# Mutating an antibody Fv against a DUF4404 family protein

The target is a DUF4404 family protein from Actinomadura geliboluensis, or possibly one domain of it: MVENFNFHGQTTFINRPVDTVIQDFQNTHSALAGQEHLAELLRLVLSSADLPDEDKEEAANVIQGVAVDLDRAEPDQAAAKTKLEMLRTGLAQAADIAGPASTILASILGALGA

The starting Fv, numbered sequentially along each chain, is: VH: QVQLQQSGADLVRPGASVKLSCTASGFTFTFGFMHWVKQRPEQGLEWIGRIDIFDGDTKYAPKFQDKATLTADTSSNTAYLQLSSLTSEDTAVYYCGRGSRIRSWGQGTTLTVSS VL: DIVMTQSQKLMSTSVGDRVSITCKASQIVSNRVAWYQQKPGQSPKPLIYLASNRNTGVPDRFTGSGSGTDFTLTINNVQSDDLADYFCLQLYSEPYTFGAGTKLELK

Predicted starting complex, target first:
Amino acid sequence: MVENFNFHGQTTFINRPVDTVIQDFQNTHSALAGQEHLAELLRLVLSSADLPDEDKEEAANVIQGVAVDLDRAEPDQAAAKTKLEMLRTGLAQAADIAGPASTILASILGALGA
Amino acid sequence: QVQLQQSGADLVRPGASVKLSCTASGFTFTFGFMHWVKQRPEQGLEWIGRIDIFDGDTKYAPKFQDKATLTADTSSNTAYLQLSSLTSEDTAVYYCGRGSRIRSWGQGTTLTVSS
Amino acid sequence: DIVMTQSQKLMSTSVGDRVSITCKASQIVSNRVAWYQQKPGQSPKPLIYLASNRNTGVPDRFTGSGSGTDFTLTINNVQSDDLADYFCLQLYSEPYTFGAGTKLELK
């Protein structure tokens, strides 16, 4: 069910300073192992010159969804992997971040046994 | 900026079906939802449903469950709204809208159902 | 379905005024409310998302406020270009639902 993307979106991503958004993300998921990789990916997305604002917002929502899936008492790795594959496909289109994003995503997917 | 280009105005007879299109540019078609909205002067704006571009999953407002069918073709960056068993109540302007906040809107397609 | 009520269908104003357009949800919708402006023959234009955040390019004389069930769009220093219909939308629970609209016109 894709409704979950909307529930953690009490905070906007686009009209806020990137450093503030990243700090809020890290505070929210401070106990999640590996959240620093998701935070790094979120920073790449929000700082991209090649992604339009709407694509940044959608990608950021997917990144937050991965964190929520993995930060559950019983982590939903299947849902997280699906979202990570969405990011891999979509972010390959953003030339300025495609390389670094691919590296981060491979690291996260590897840690999940993909 | 995302741009959504909708198909042109259509005039159809009652009982027919029609397929309206919405073509996206300026983003990858792999993220998020495409929404469809109906507007009539006296009824205002009504959310028809949305399709998840990634996996094709759909959700419809109950009123449109048996009226509307949403599909998408990622190779052409196009989403479709099919309306069946048309009646005069289906005469309206139909909009597509992109994203979780429905930030980007197409220009609208006027559908006229007339006997 | 969640009903979004805009109690004023028509508001008359003058250039330079401050107007407030209200929207009330039939149940709690958190901050998941958007506001749109629509002029005749045009598609809705996004103004506010998540109750209080302006979309890119929206003048700062437009402000949104509220959470839970009661939401307000405030237009300060109304310009002639602001004369339009204004709709709220809840994005909390499907089916998503719009208010019936408030038309802003000159007195």

All complexes here are models, and all binding outcomes are predictions drawn from them rather than measurements.

1. The first mutation is light-chain S30->G, in CDR-L1, where the serine only grazes target Q10. Engineered into the starting design, it is predicted to preserve binding. The glycine makes no steady contact, so the serine hydroxyl probably contributes little. The starting design remains the working design.

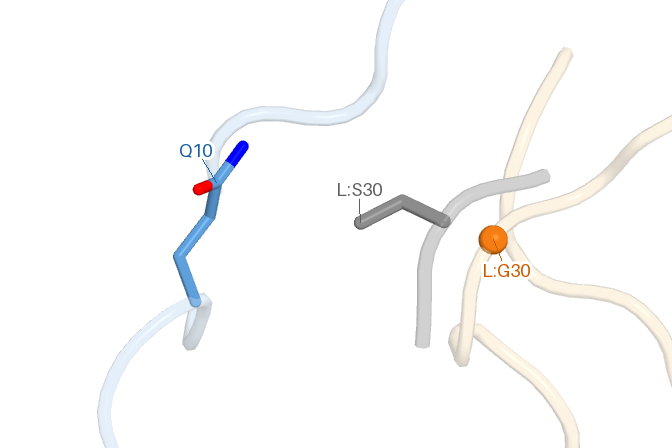
Light-chain S30->G beside target Q10, with the old side chain in gray, the new in orange and target residues in blue. Only one of the repeated predictions is pictured each time, with dashes for its possible hydrogen bonds; a bond that most other predictions lack is treated as absent in the text.

2. Heavy-chain F33->I/S104->Y alters two loops. F33, in CDR-H1, has no steady target contact, while S104, in CDR-H3, hydrogen-bonds to target E54. The variant shows a predicted loss in affinity relative to the working design and is set aside. It has no reliable modeled pose. Tyrosine may be too bulky to replace the serine's hydrogen bond, or F33 may support the neighboring loops; this step cannot separate the two.

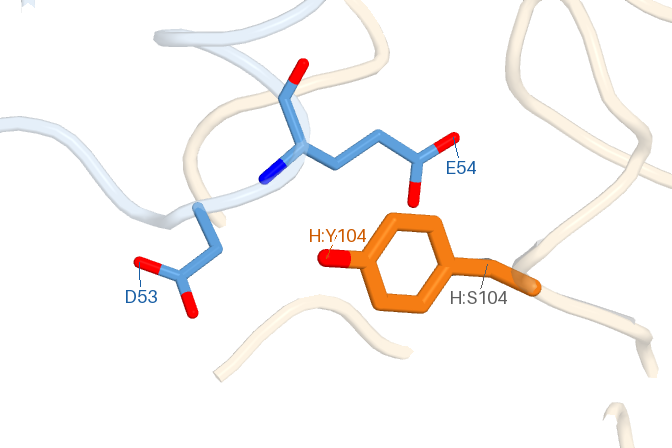
Heavy-chain S104->Y near target D53 and E54, with the variant laid onto the earlier design's pose.

3. Heavy-chain G99->K replaces a CDR-H3 glycine that lightly touches target E54 and E58. The variant is predicted to associate less readily than the working design and is dropped. Its placement on the target is uncertain. Lysine looks attractive beside two carboxylates, but this position may lack room for a side chain, or the loop may need glycine's backbone freedom.

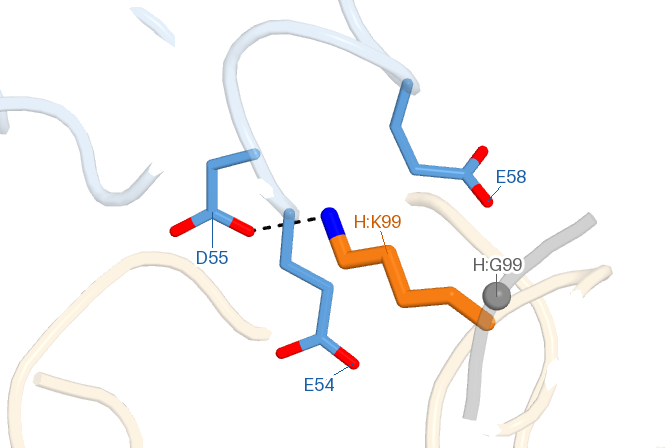
Heavy-chain G99->K with target E54, D55 and E58.

4. Heavy-chain T28->S/T30->V changes two CDR-H1 threonines. T28 makes a backbone hydrogen bond to target D55 and packs against Q93; T30 brushes target M86 and G90. Together the mutations tighten predicted binding, and the variant becomes the working design. S28 lies against target G90 and hydrogen-bonds to its backbone, V30 packs against target T89, and heavy-chain F54 picks up target T82 and E85. Valine trades threonine's hydroxyl for a methyl, which may suit this helix face, but neither mutation can be credited alone.

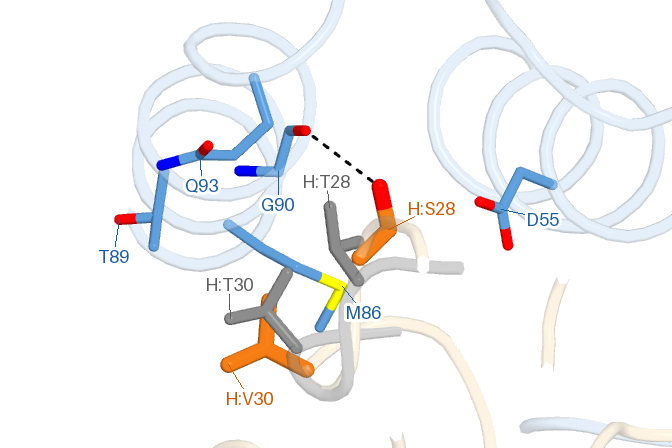
Heavy-chain T28->S/T30->V with target D55, M86, T89, G90 and Q93.

5. The next pair is heavy-chain R101->P/light-chain R32->G. R101, in CDR-H3, lies against target Q10 and E57 and forms a salt bridge with E57. R32, in CDR-L1, hydrogen-bonds to target N6 and the backbone of F5. The binder shows a large predicted loss in affinity, and the pair is discarded. No dependable pose emerges. Both arginines' polar contacts are removed and proline constrains the loop backbone, any of which could contribute.

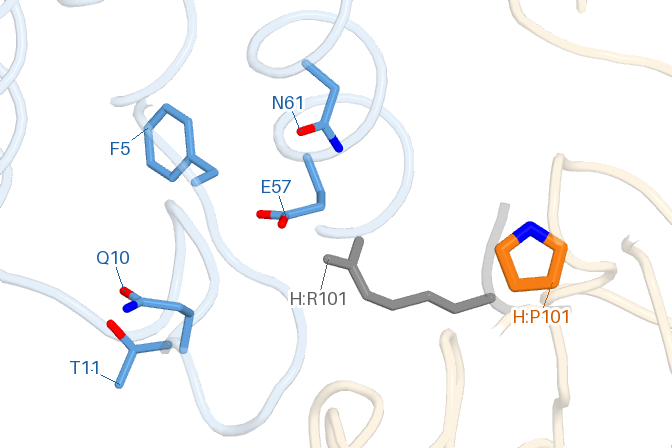
Heavy-chain R101->P with target Q10, E57 and nearby residues.

6. Heavy-chain D52->E lengthens a CDR-H2 side chain that has no steady contact with the target. This variant is predicted to associate more readily than the working design and takes its place. E52 keeps the negative charge and just reaches target M86, while heavy-chain F31 loses its packing against target E58. These contacts do not explain the gain.

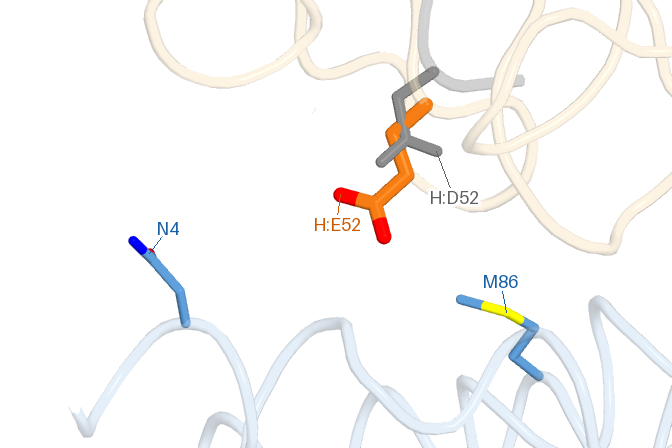
Heavy-chain D52->E with target N4 and M86.

7. Light-chain L50->R replaces a CDR-L2 leucine that packs against target T11. In the working design, the mutation is expected to preserve binding, and it is not kept. The arginine only skims target Q10 and T12, and heavy-chain R103 gains packing against target D53. The new positive charge finds no salt bridge, and the leucine's contact seems dispensable.

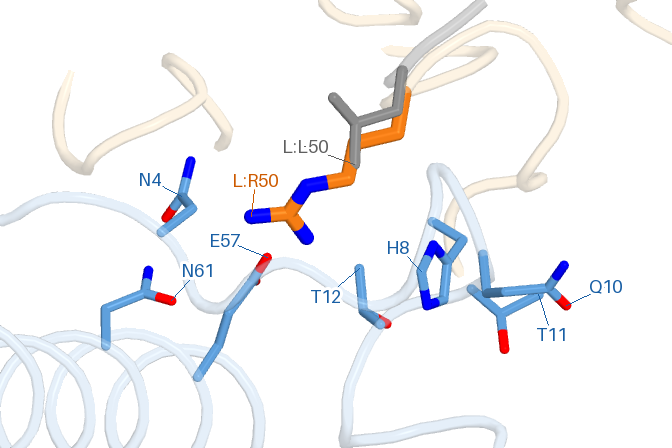
Light-chain L50->R with target Q10, T11, T12 and surrounding residues.

8. Heavy-chain F27->W/light-chain Y49->R changes two aromatic residues. F27, in CDR-H1, lightly touches target P52, D55 and Q93, and the framework residue Y49 rests against target T12. Predicted affinity falls far below that of the working design, so both originals stay. The variant cannot be placed with confidence. The larger indole may crowd CDR-H1, or arginine may be a poor substitute for the tyrosine's flat packing surface.

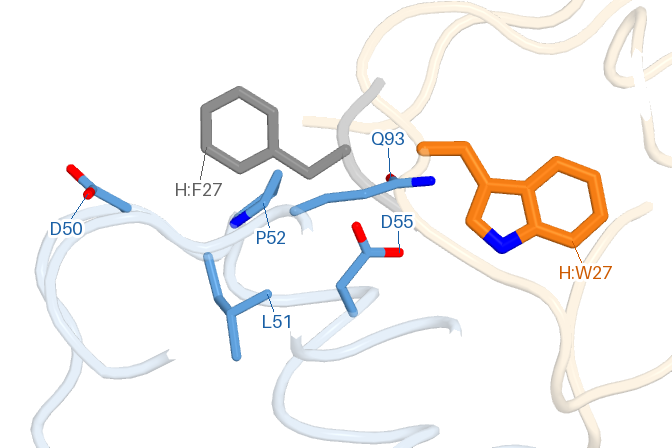
Heavy-chain F27->W near target P52, D55 and Q93, with the variant laid onto the earlier design's pose.

9. Heavy-chain S28->I revisits CDR-H1. In the working design, the serine hydrogen-bonds to the backbone of target G90, and its own backbone bonds to target D55. The variant is predicted to associate more readily and becomes the working design. I28 keeps the backbone bond and packs against target L51, D55, G90 and Q93. A larger nonpolar side chain probably fills this space better than serine or threonine, outweighing the lost hydroxyl. Note that a backbone hydrogen bond can survive a complete change of side-chain chemistry.

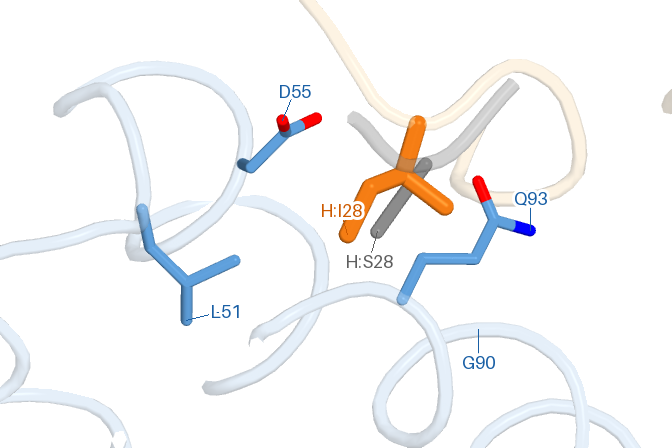
Heavy-chain S28->I with target L51, D55, G90 and Q93.

10. Light-chain R32->Y/N53->D alters CDR-L1 and CDR-L2. R32 now lies against target Q10, and N53 has only a glancing contact with target T12. The pair preserves predicted binding and is not carried forward. Y32 hydrogen-bonds to the backbone of target F7, H8 and G9 and packs against F7 and H8, while D53 hydrogen-bonds to target T12. Heavy-chain R101, however, loses its packing against target E57. New contacts need not add affinity, perhaps because pinning down a loop has its own cost.

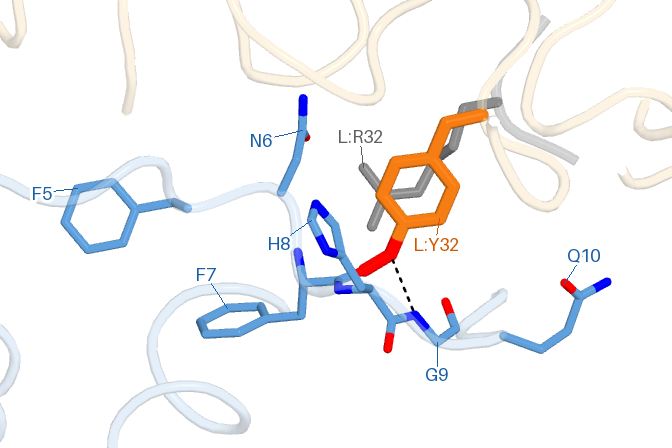
Light-chain R32->Y beside target residues F5 through Q10.

11. Heavy-chain F31->S/S104->D changes CDR-H1 and CDR-H3. F31 nestles among target D55, A59, M86, L87, G90 and L91, and S104 hydrogen-bonds to target E54. The binder shows a large predicted loss in affinity, and the working design stands. The modeling yields no trustworthy pose. Serine would leave a mostly hydrophobic pocket unfilled, and aspartate would put a negative charge beside target E54. Both are plausible causes, and neither is tested alone.

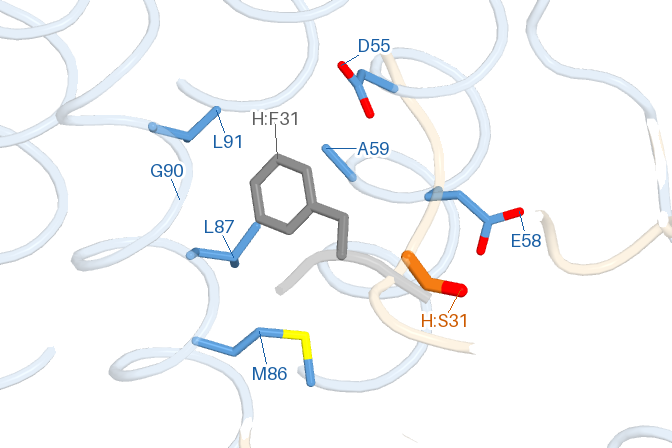
Heavy-chain F31->S near target A59, M86, L87 and L91, with the variant laid onto the earlier design's pose.

12. Light-chain N53->D is now tried by itself, again replacing the asparagine that grazes target T12. The variant is predicted to associate as readily as the working design and is not retained. The aspartate also just grazes target T12, without the hydrogen bond of step 10. Amide and carboxylate appear interchangeable at this peripheral position.

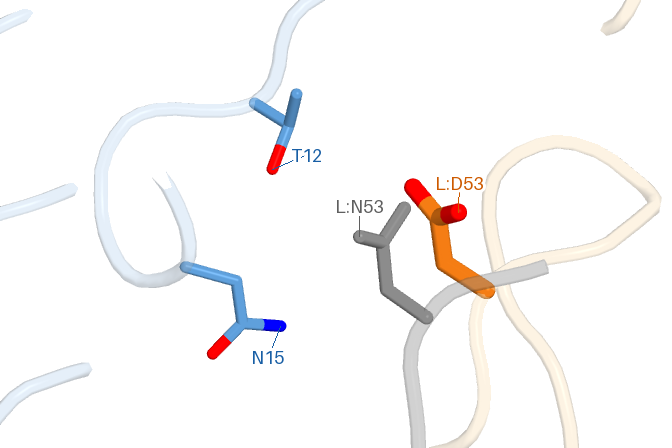
Light-chain N53->D with target T12 and N15.

13. Light-chain Y96->D replaces a CDR-L3 tyrosine with no steady target contact. The mutation leaves predicted binding about the same and is not adopted. D96 comes just within reach of target N4. Heavy-chain F33 gains contact with target N6, and light-chain Y92 with target M1 and E3, while heavy-chain R101 loses packing against target E57. The target's N-terminal segment seems able to rearrange with little net effect.

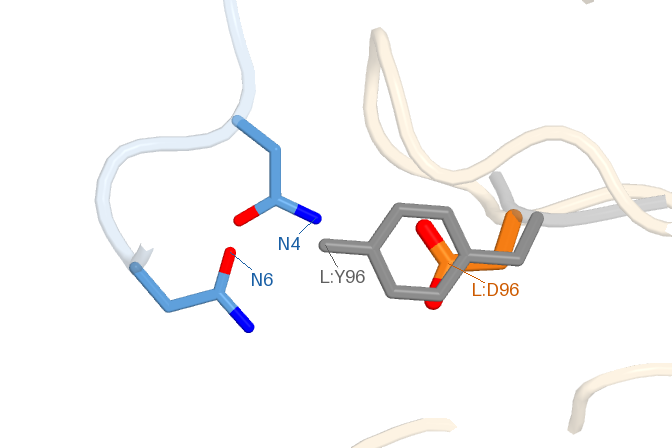
Light-chain Y96->D with target N4 and N6.

14. Heavy-chain F27->Y adds a hydroxyl to a CDR-H1 ring that lightly touches target D55. The binder shows predicted parity in affinity with the working design, which keeps F27. The tyrosine makes the same faint contact, and its hydroxyl finds no partner on the target. The position tolerates this small addition, though that does not tell us whether tryptophan was at fault in step 8.

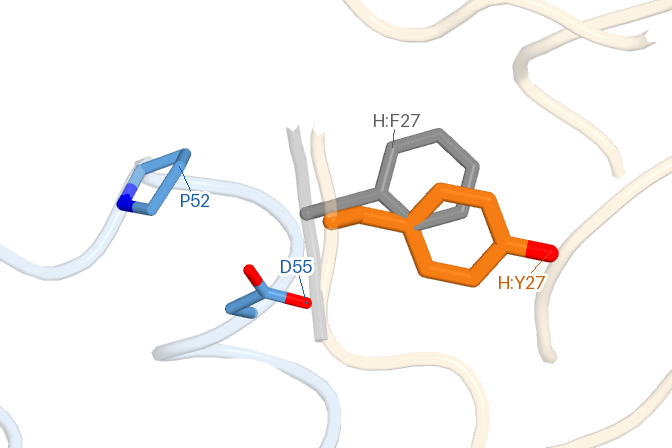
Heavy-chain F27->Y with target P52 and D55.

15. Heavy-chain F54->L replaces a CDR-H2 ring that lies across target T82, E85, M86 and T89. The variant is predicted to associate less readily than the working design, so F54 stays. Leucine retains only the packing against target M86, and new contacts from heavy-chain E52 and R98 do not make up the difference. Hydrophobicity alone seems insufficient: the broad ring probably matters because it spans successive turns of the helix.

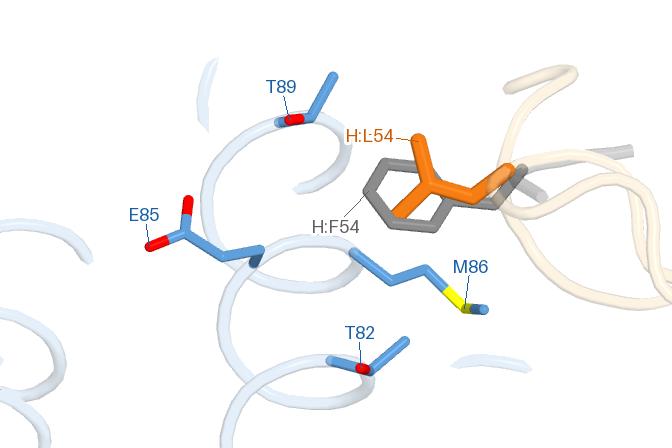
Heavy-chain F54->L with target T82, E85, M86 and T89.

16. Light-chain N53->D/Y96->D combines the mutations of steps 12 and 13. N53 skims target T12, and Y96 has no steady contact. Engineered into the working design, the pair is predicted to preserve binding, and it is left out. D53 still skims target T12 and D96 holds no steady contact, so both charges probably sit too far from the main interface to matter.

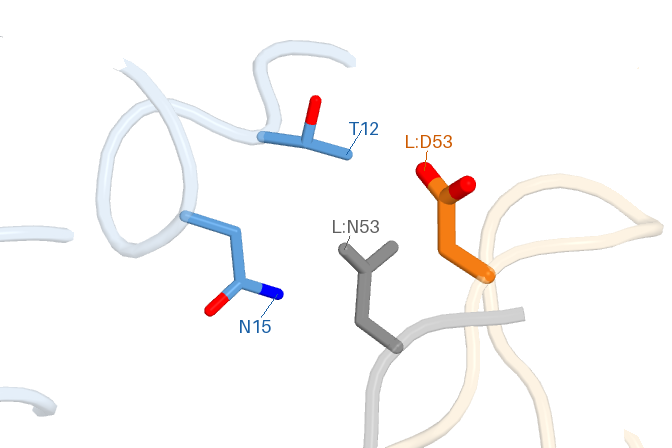
Light-chain N53->D from the paired variant, with target T12 and N15.

17. Heavy-chain R98->L replaces an arginine at the base of CDR-H3 that forms salt bridges with target E54 and D55. The binder shows a predicted loss in affinity relative to the working design, and R98 is retained. Leucine barely reaches target E54, and the pose shifts: heavy-chain F27 settles against target D55 and E58, while heavy-chain F31 loses contact with D55. The salt bridges likely both hold the acidic helix and orient the Fv.

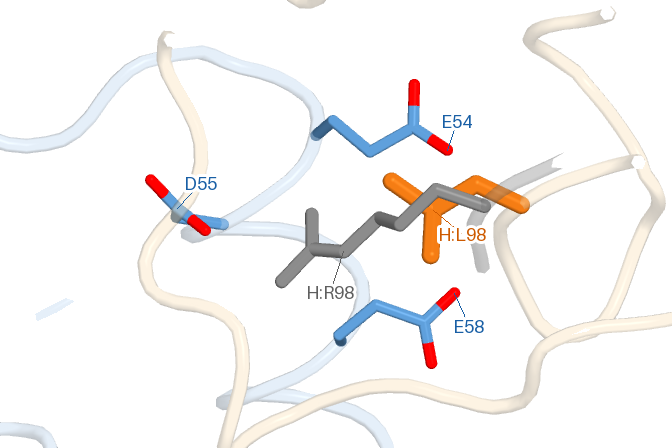
Heavy-chain R98->L with target E54, D55 and E58.

The best design overall is the one from step 9, carrying heavy-chain T28->I/T30->V/D52->E and an unchanged light chain. It is predicted to bind far better than the starting design, with moderate confidence in the modeled interface.

Its sequence is: VH: QVQLQQSGADLVRPGASVKLSCTASGFIFVFGFMHWVKQRPEQGLEWIGRIEIFDGDTKYAPKFQDKATLTADTSSNTAYLQLSSLTSEDTAVYYCGRGSRIRSWGQGTTLTVSS VL: DIVMTQSQKLMSTSVGDRVSITCKASQIVSNRVAWYQQKPGQSPKPLIYLASNRNTGVPDRFTGSGSGTDFTLTINNVQSDDLADYFCLQLYSEPYTFGAGTKLELK

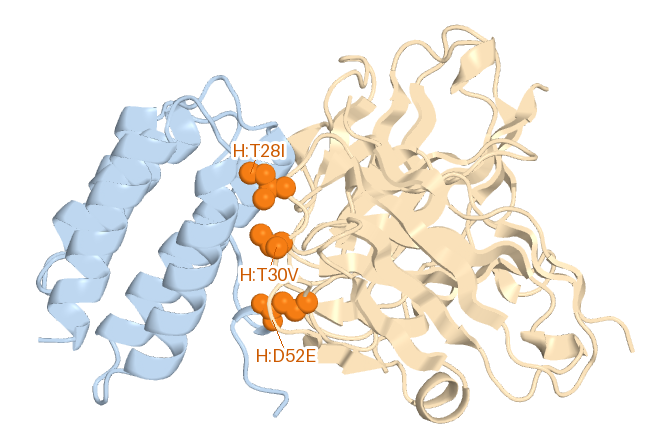
The whole final complex, with the target in pale blue, the binder in pale orange and side chains that differ from the start as orange spheres.

What does this target want from a binder? The predictions favor, first, nonpolar packing along the target helix from T82 to Q93 and its neighbors L51 and A59. Heavy-chain position 28 does best with the branched, nonpolar isoleucine, and position 54 with an aromatic ring rather than leucine. Heavy-chain V30 covers target T89 and F31 fills the pocket by target L87 and L91, although both were changed only in pairs. Glutamate is favored over aspartate at heavy-chain 52, for reasons that remain unclear.

Second, the predictions favor well-placed positive charges and hydrogen-bond donors facing target E54, D55, E57 and E58. Heavy-chain R98 has the clearest support, with R101 pairing with target E57 and the small serines S100 and S104 bonding to target E58 and E54. Charge needs the right position, since lysine in place of heavy-chain G99 lowers predicted affinity.

The changes to avoid are enlarging heavy-chain G99, shrinking F54 and removing the charge of R98. The paired mutations also argue, less directly, for leaving heavy-chain F31, F33, R101 and S104 and light-chain Y49 alone, and against tryptophan at heavy-chain 27 or glycine at light-chain 32. Light-chain positions 30, 50, 53 and 96 tolerate the substitutions tried but offer no predicted gain, so the heavy chain appears to carry this interface.